# A nanobody against a hookworm flavodoxin-like domain

The target was a flavodoxin-like domain-containing protein from the hookworm family, Ancylostomatidae. The site was a mostly hydrophobic surface formed by a helix, neighboring strands and their loops.

Target sequence: MGAQGDFVILYGSHTGQAESIAKLIKERAEIVGLQPRLYTLDENEKQFHLEKEPFAVIVVSSTGDGDAPENAARFVRRLMRKSLKRNLLEDLDYALLGLGDSNYSTFQGVPKKIDTQLKYLGATPIIETGHADDQVGLVTE

Starting nanobody: QVQLVESGGGLVQAGGSLRLSCAASGSISGFIFLGWYRQAPGKQRELVAAILLNTPKAYADSVKGRFTLSRDNAKNTVYLQMNSLKPEDTAVYYCNVLGGNSYWGQGTQVTVSS

In silico complex, binder last:
């Protein structure tokens, strides 16, 4: 499966939480013998090319207003371009972890926009989209 | 916030078996990492067994062939089947899961007597 060996961990972080989780994933991958590369989402088309990656782990948050974090804003804007071919990402497997408050109007924020668009462009999710929520008691009740 | 509750620890004779359970208060199907660590007195916490994404299960060399990690997504539970136990396996065993956050249980004591 696409997670064996080399893969990329990509993050978009407003408060540092997504960055911290991305770094922790890298550490856990290293413990089990993998060596993933780590970038911000905005380094796409600069340090890596998403359409050429076999597997990506994406950790991303929305801001309090539902906007993309500063280090993911270019990525999101370019991902949403109507000129992109629907099969652009057909070779990409991904796991997406969204950070945000699932009980408020921003529930369909940046992580959901990215997840929906990745699928539209042909990418295959390999896990359910995960969400972190500091108010888990409200979500789980 | 996901709560994890380990169970199944206890006192067992060398050569015996135990099955540890880690019950999560929410879905584990979206977690990237599911694993068991252990910490013996005076030692650092060490990885025992883990699943990262869809990679093959990883085991510490000291437990390969004796321990088996498994998961039941319908019950939101991770298991560690421990066979052929040795006194060196004595430790507090902790469940750890990683998704949008890292969550740890409080631990369950395993004591293997000679």
């Amino acid at each position: 499966m696409g997670a064996q060996g080399d893969f990329v961990i990509l993050y978009g972080s407003h408060t540092g939480q997504a960055e911290s989780i991305a770094k922790l994933i890298k550490e856990r991958a290293e413990i089990v013998g993998l060596q993933p590369r780590l970038y911000t989402l905005d380094e796409n088309e600069k340090q890596f090319h998403l359409e050429k990656e076999p597997f990506a782990v994406i950790v991303v948050s929305s801001t309090g207003d539902g906007d993309a974090p500063e280090n993911a804003a270019r990525f999101v804007r370019r991902l949403m371009r109507k000129s992109l071919k629907r099969n652009l990402l057909e070779d990409l497997d991904y796991a997406l972890l969204g950070l945000g408050d699932s009980n408020y109007s921003t529930f369909q924020g940046v992580p959901k926009k990215i997840d929906t668009q990745l699928k539209y462009l042909g990418a295959t999710p390999i896990i359910e989209t995960g969400h972190a929520d500091d108010q888990v008691g409200l979500v789980t009740e | 916030q996901v709560q994890l509750v380990e169970s199944g620890g206890g006192l067992v004779q060398a050569g015996g078996s135990l099955r540890l359970s880690c019950a999560a208060s929410g879905s584990i199907s979206g977690f990237i990492f599911l694993g068991w660590y252990r910490q013996a007195p005076g030692k650092q916490r060490e990885l025992v067994a883990a699943i990262l994404l869809n990679t093959p299960k990883a085991y510490a060399d000291s437990v390969k062939g004796r321990f088996t990690l498994s998961r039941d997504n319908a019950k939101n539970t991770v298991y560690l089947q421990m066979n052929s136990l040795k006194p060196e396996d004595t430790a507090v065993y902790y469940c750890n899961v990683l998704g949008g956050n890292s969550y740890w249980g409080q631990g369950t004591q395993v004591t293997v007597s000679s």

Numbering runs sequentially along each chain rather than following an antibody scheme. All structures and effects of substitutions were inferred from computational predictions, and none was measured.

## The CDR loops across the helix and strands

The first mutant put tyrosine in place of the nanobody's Leu98 and arginine in place of Gly99, and was predicted to be highly unfavorable for binding. Leu98 had rested on the target's Leu24 and Ile25, while Gly99 grazed its Ile21 and Leu97. The mutant could not be placed reliably, so crowding by these larger CDR3 side chains was only a guess.

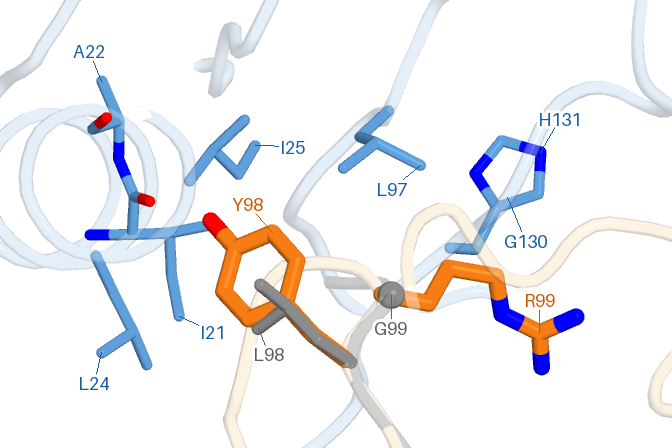
Tyrosine at 98 and arginine at 99, overlaid on the earlier pose near target Ile21, Leu24, Ile25 and Leu97, with old side chains gray, new ones orange and target residues blue. These views use one predicted model apiece and draw its polar contacts as dashes; only those that persist from model to model count as bonds in the text.

With tyrosine in place of Leu53 in CDR2, predicted affinity came out about even with the current lead. Leucine had lain against the target's Phe55 and Val57; tyrosine met its Ile126 instead. The nanobody shifted and its Ile32 left target Leu97. One hydrophobic contact apparently stood in for others, and the starting design was kept.

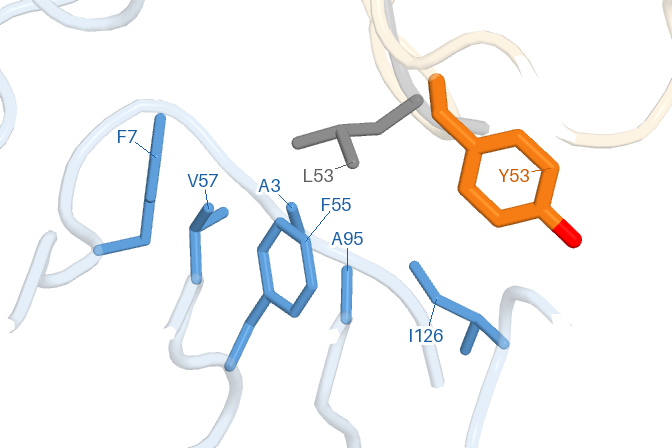
Tyrosine in place of Leu53, with target Phe55, Val57 and Ile126.

Phenylalanine in place of both Ser29 and Ile32 in CDR1 hurt modelled binding badly. Ser29 had hydrogen-bonded to the target's Glu128, and Ile32 had nestled against its Ile25 and Leu97. Phenylalanine cannot make that hydrogen bond and needs more room than isoleucine, but with no dependable pose, neither explanation could be checked.

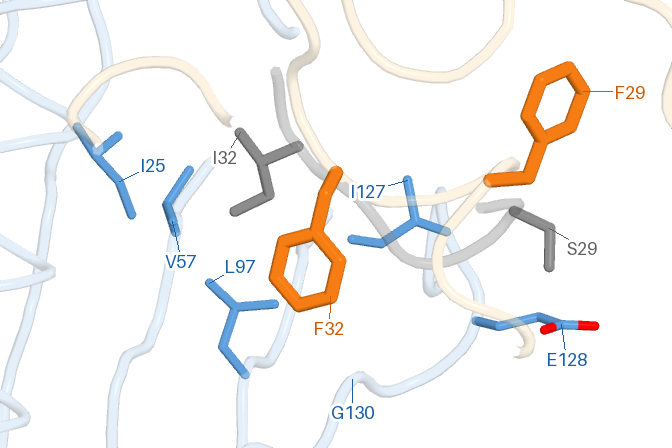
Phenylalanines at 29 and 32, overlaid on the earlier pose near target Ile25, Leu97 and Glu128.

Aspartate in place of Ser102 in CDR3 seemed to help predicted binding greatly. Serine had only brushed the target's Leu24 and Arg28, whereas aspartate sat against Leu24 and formed a salt bridge with Arg28. Pairing that positive charge with a carboxylate was the likely source of the gain, and this mutant became the current lead.

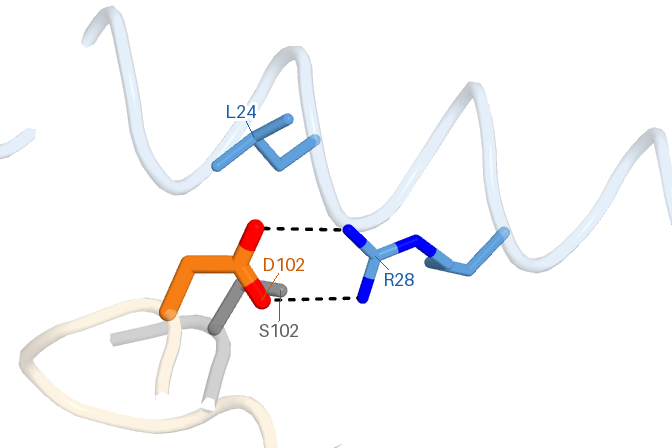
Aspartate in place of Ser102, with target Leu24 and Arg28.

## CDR2 and the hydrophobic surface

With aspartate in place of Leu52 and isoleucine in place of Gly99, the nanobody was expected to bind far less well than the current lead. Leu52 had covered the target's Ala29 and Val32, and Gly99 lay lightly against its Ile21 and Leu97. No convincing complex emerged. Either a charge on a greasy surface or a branched residue in a tight loop could have been responsible.

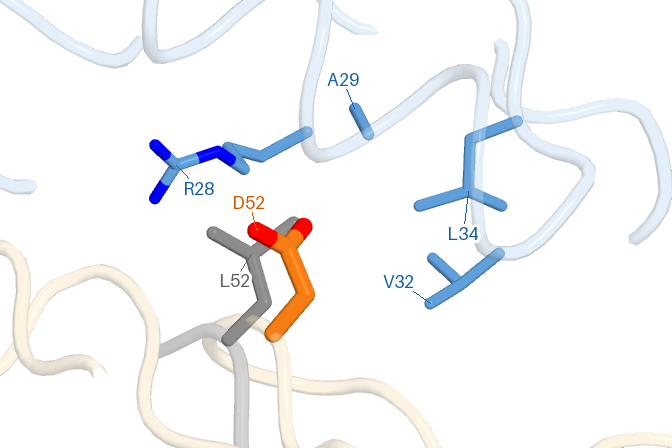
Aspartate in place of Leu52, with target Ala29, Val32 and Leu34.

Phenylalanine in place of Gly30, together with aspartate in place of Leu53, was computed to be strongly unfavorable. Gly30 had skimmed the target's Leu97, and the new ring reached its Ile127. Leu53, which in the current lead lay against target Phe55 and Ile126, gave way to a carboxylate that scarcely engaged them. The nanobody shifted and gained contacts elsewhere, including Ile32 with target Val57. I suspected the lost hydrophobic packing at 53, though neither substitution was tested alone.

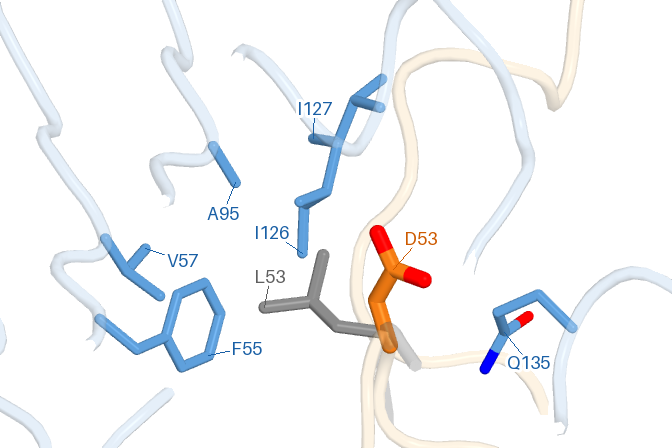
Aspartate in place of Leu53, with target Phe55, Ile126 and Ile127.

## CDR1 and CDR3 along the helix

With asparagine in place of Phe33 and serine in place of Gly99, predicted affinity fell behind the current lead. Asparagine still leaned on the target's Arg28, as phenylalanine had, and position 99 remained marginal, now near target Leu97, Val136 and Gly137. The pose moved, bringing the nanobody's Leu52 onto Arg28. An aromatic ring may suit arginine better than an amide does, but the contacts did not settle it.

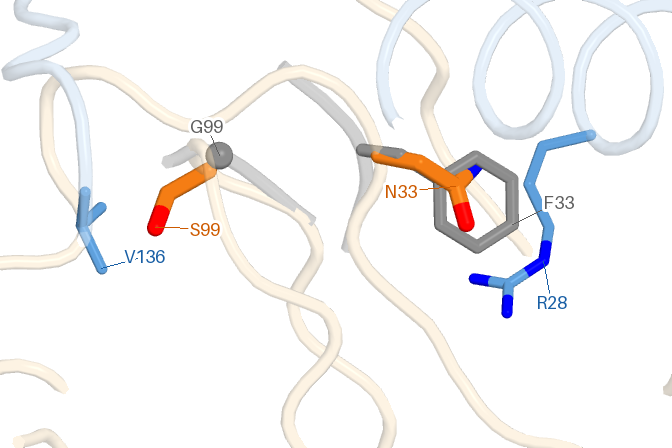
Asparagine at 33 and serine at 99 with target Arg28 and Val136, the earlier nanobody overlaid on the new pose.

Tyrosine in place of Leu98, this time alone, severely hurt computed binding. In the current lead, leucine touched the target's Leu24, Ile25 and Arg28. Tyrosine kept Leu24 and Arg28 but lost Ile25 as the nanobody shifted. This substitution was therefore damaging by itself, probably because a long, flat ring fitted the helix less well than leucine.

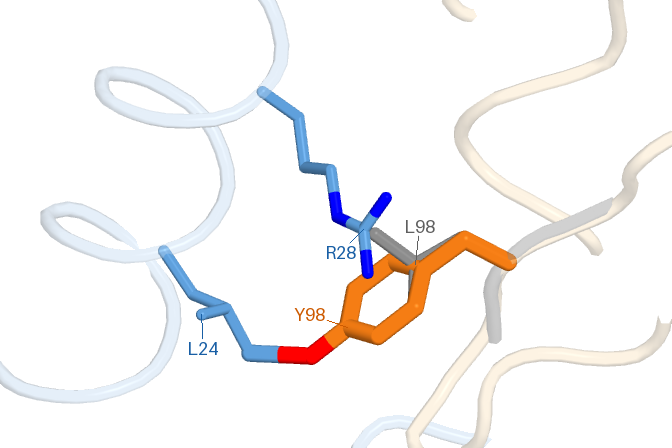
Tyrosine in place of Leu98 with target Leu24 and Arg28, the earlier nanobody overlaid on the new pose.

Phenylalanine in place of Ser29, with glycine in place of Phe33, seemed to do considerable harm to predicted binding. The nanobody docked differently. Ser29 had only grazed the target's Ile127, but Phe29 lay on its Arg28 and Val136, while Gly33 had no lasting contact. The new ring thus took over the arginine that Phe33 had covered, apparently at the expense of the original arrangement.

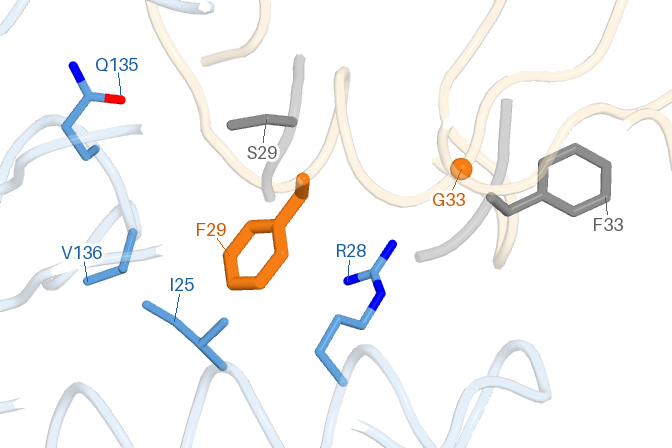
Phenylalanine at 29 and glycine at 33 with target Arg28 and Val136, the earlier nanobody overlaid on the new pose.

With isoleucine in place of Ala58 and tryptophan in place of Asp102, expected binding ranked far below the current lead. Ala58 had sat against the target's Val32, and Asp102 had paired with its Arg28. The model found no trustworthy pose. Removing the salt bridge was a plausible cause, although extra bulk at 58 may have contributed.

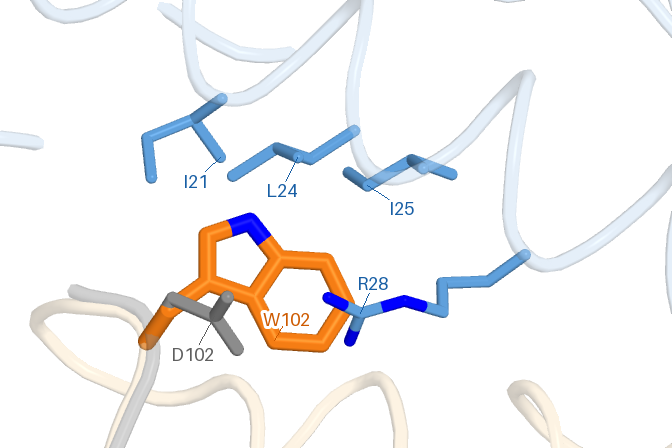
Tryptophan in place of Asp102, overlaid on the earlier pose near target Leu24 and Arg28.

## The edges of the site and the helix face

Glutamine in place of Asn54 and threonine in place of Asn101 were together predicted to be unfavorable. Position 54 stayed against the target's Ile126, and 101 still only brushed its Ile21. The nanobody shifted, bringing its Thr55 onto target Met1 and Leu34. These contacts did not account for the decline.

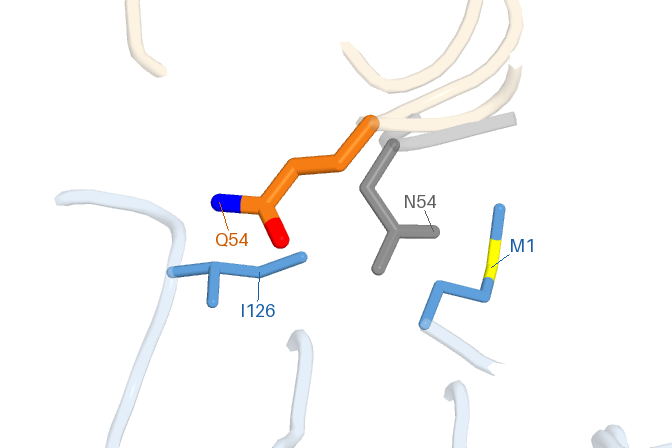
Glutamine in place of Asn54 with target Met1 and Ile126, the earlier nanobody overlaid on the new pose.

With lysine in place of Thr55 and glutamate in place of Asn96, modelled affinity came out ahead. Threonine had hardly reached the target's Leu34, whereas lysine, with its long aliphatic stem, lay against it. Glutamate turned a hydrogen bond to target Arg28 into a salt bridge, and in the shifted pose the nanobody's framework Tyr37 also hydrogen-bonded to that arginine. Either substitution could have helped, and both were carried forward in the current lead.

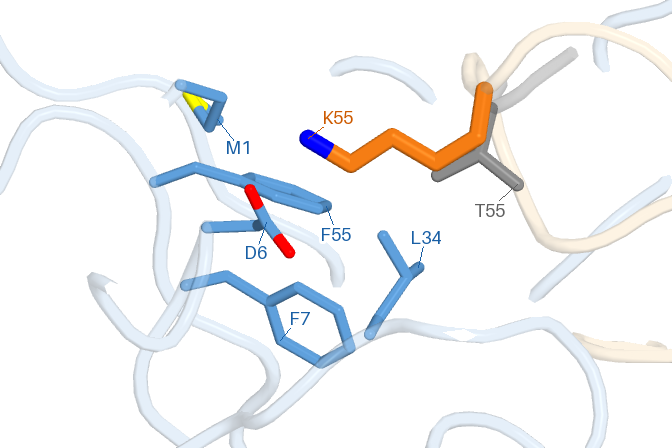
Lysine in place of Thr55, with target Phe7, Leu34 and Phe55.

Glutamine in place of Phe31, combined with valine in place of Leu53, helped predicted binding. Neither residue at 31 held a persistent contact. Leu53 had by then rested on the target's Phe55; valine engaged both Phe55 and Ile126, and the nanobody's Asn54 also moved onto Phe55. A shorter hydrophobic side chain may have let CDR2 settle better, though an indirect effect of Gln31 remained possible. This mutant became the current lead.

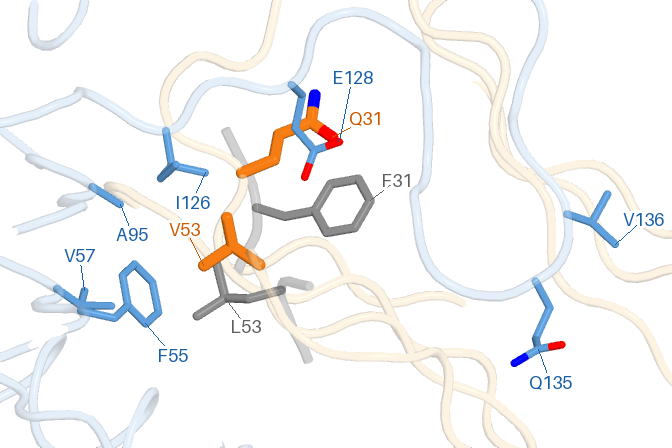
Valine at 53 and glutamine at 31, with target Phe55, Ile126 and Glu128.

Aspartate in place of Leu98, with proline in place of Asn101, seemed to weaken computed binding drastically. Leu98 had covered the target's Leu24 and Ile25, while Asn101 was only just within reach of its Ile21. No reliable pose remained. A carboxylate would suit that nonpolar patch poorly, and proline could have distorted CDR3.

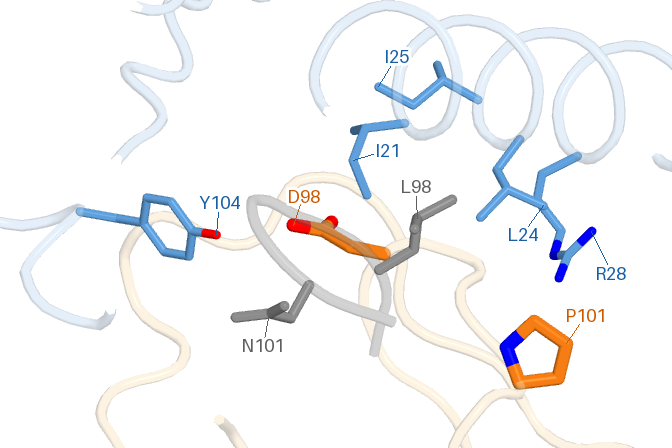
Aspartate at 98 and proline at 101, overlaid on the earlier pose near target Ile21, Leu24 and Ile25.

With leucine in place of Pro56 and lysine in place of Asp102, the nanobody was predicted to bind far more weakly than the current lead. Pro56 had made no stable contact, and leucine merely grazed the target's Gly5 and Leu34. Lysine replaced the salt bridge with a positive charge beside target Arg28, making repulsion a likely cause. The pose also shifted, pulling the nanobody's Asn54 off target Phe55 and its Lys55 off Phe7 and Leu34.

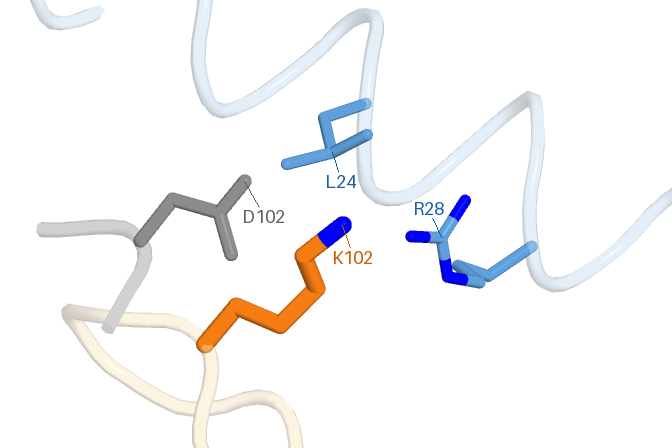
Lysine in place of Asp102, with target Leu24 and Arg28.

Threonine in place of Lys57, with asparagine in place of Glu96, was unfavorable for modelled binding. Position 57 had no sustained contact before or after. At 96, the salt bridge to target Arg28 reverted to a hydrogen bond, and the shifted nanobody gained a hydrogen bond from Ser29 to target Glu128. The result supported a role for the charge at 96, without isolating it.

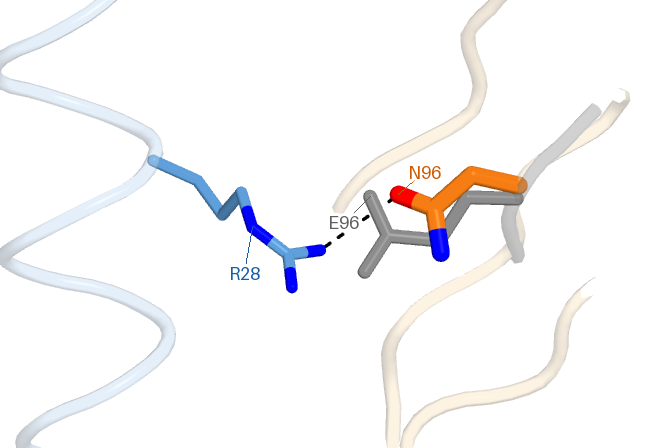
Asparagine in place of Glu96 with target Arg28, the earlier nanobody overlaid on the new pose.

## The interface as a whole

The best design carried Gln31, Val53, Lys55, Glu96 and Asp102. It was predicted to bind far better than the starting nanobody, with a confidently modelled interface.

Final nanobody: QVQLVESGGGLVQAGGSLRLSCAASGSISGQIFLGWYRQAPGKQRELVAAILVNKPKAYADSVKGRFTLSRDNAKNTVYLQMNSLKPEDTAVYYCEVLGGNDYWGQGTQVTVSS

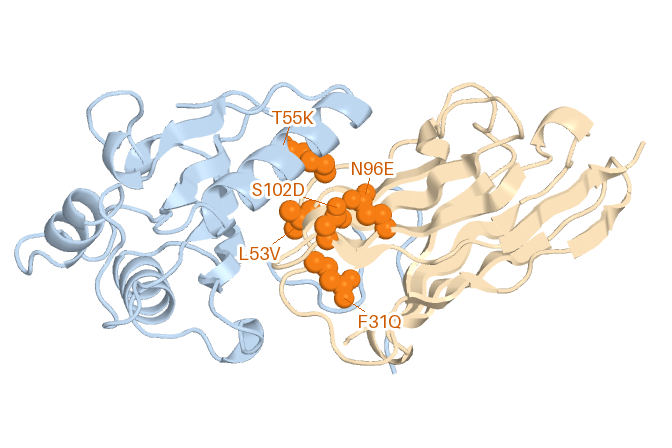
The final complex, with the target pale blue, the nanobody pale orange and the side chains that differ from the start as orange spheres.

The predictions favored surrounding the target's Arg28 with acidic side chains at nanobody positions 102 and 96, with Phe33 lying against it. Asp102 had the clearest support, having been tested alone. Nearby, they favored aliphatic residues: Leu98 on target Leu24 and Ile25, and the retained Ile32 on Ile25 and Leu97.

In CDR2, the favored design kept Leu52 on target Phe7 and Ala29, and Ala58 on Val32. Position 53 seemed to want a hydrophobic side chain facing target Phe55 and Ile126, while Lys55 lay across Phe7, Leu34 and Phe55.

The predictions argued most directly against tyrosine at 98. On the weaker evidence of paired substitutions, they also disfavored lysine or tryptophan at 102, aspartate at the hydrophobic positions 52, 53 and 98, added aromatic bulk in CDR1, and replacing Phe33 or Gly99.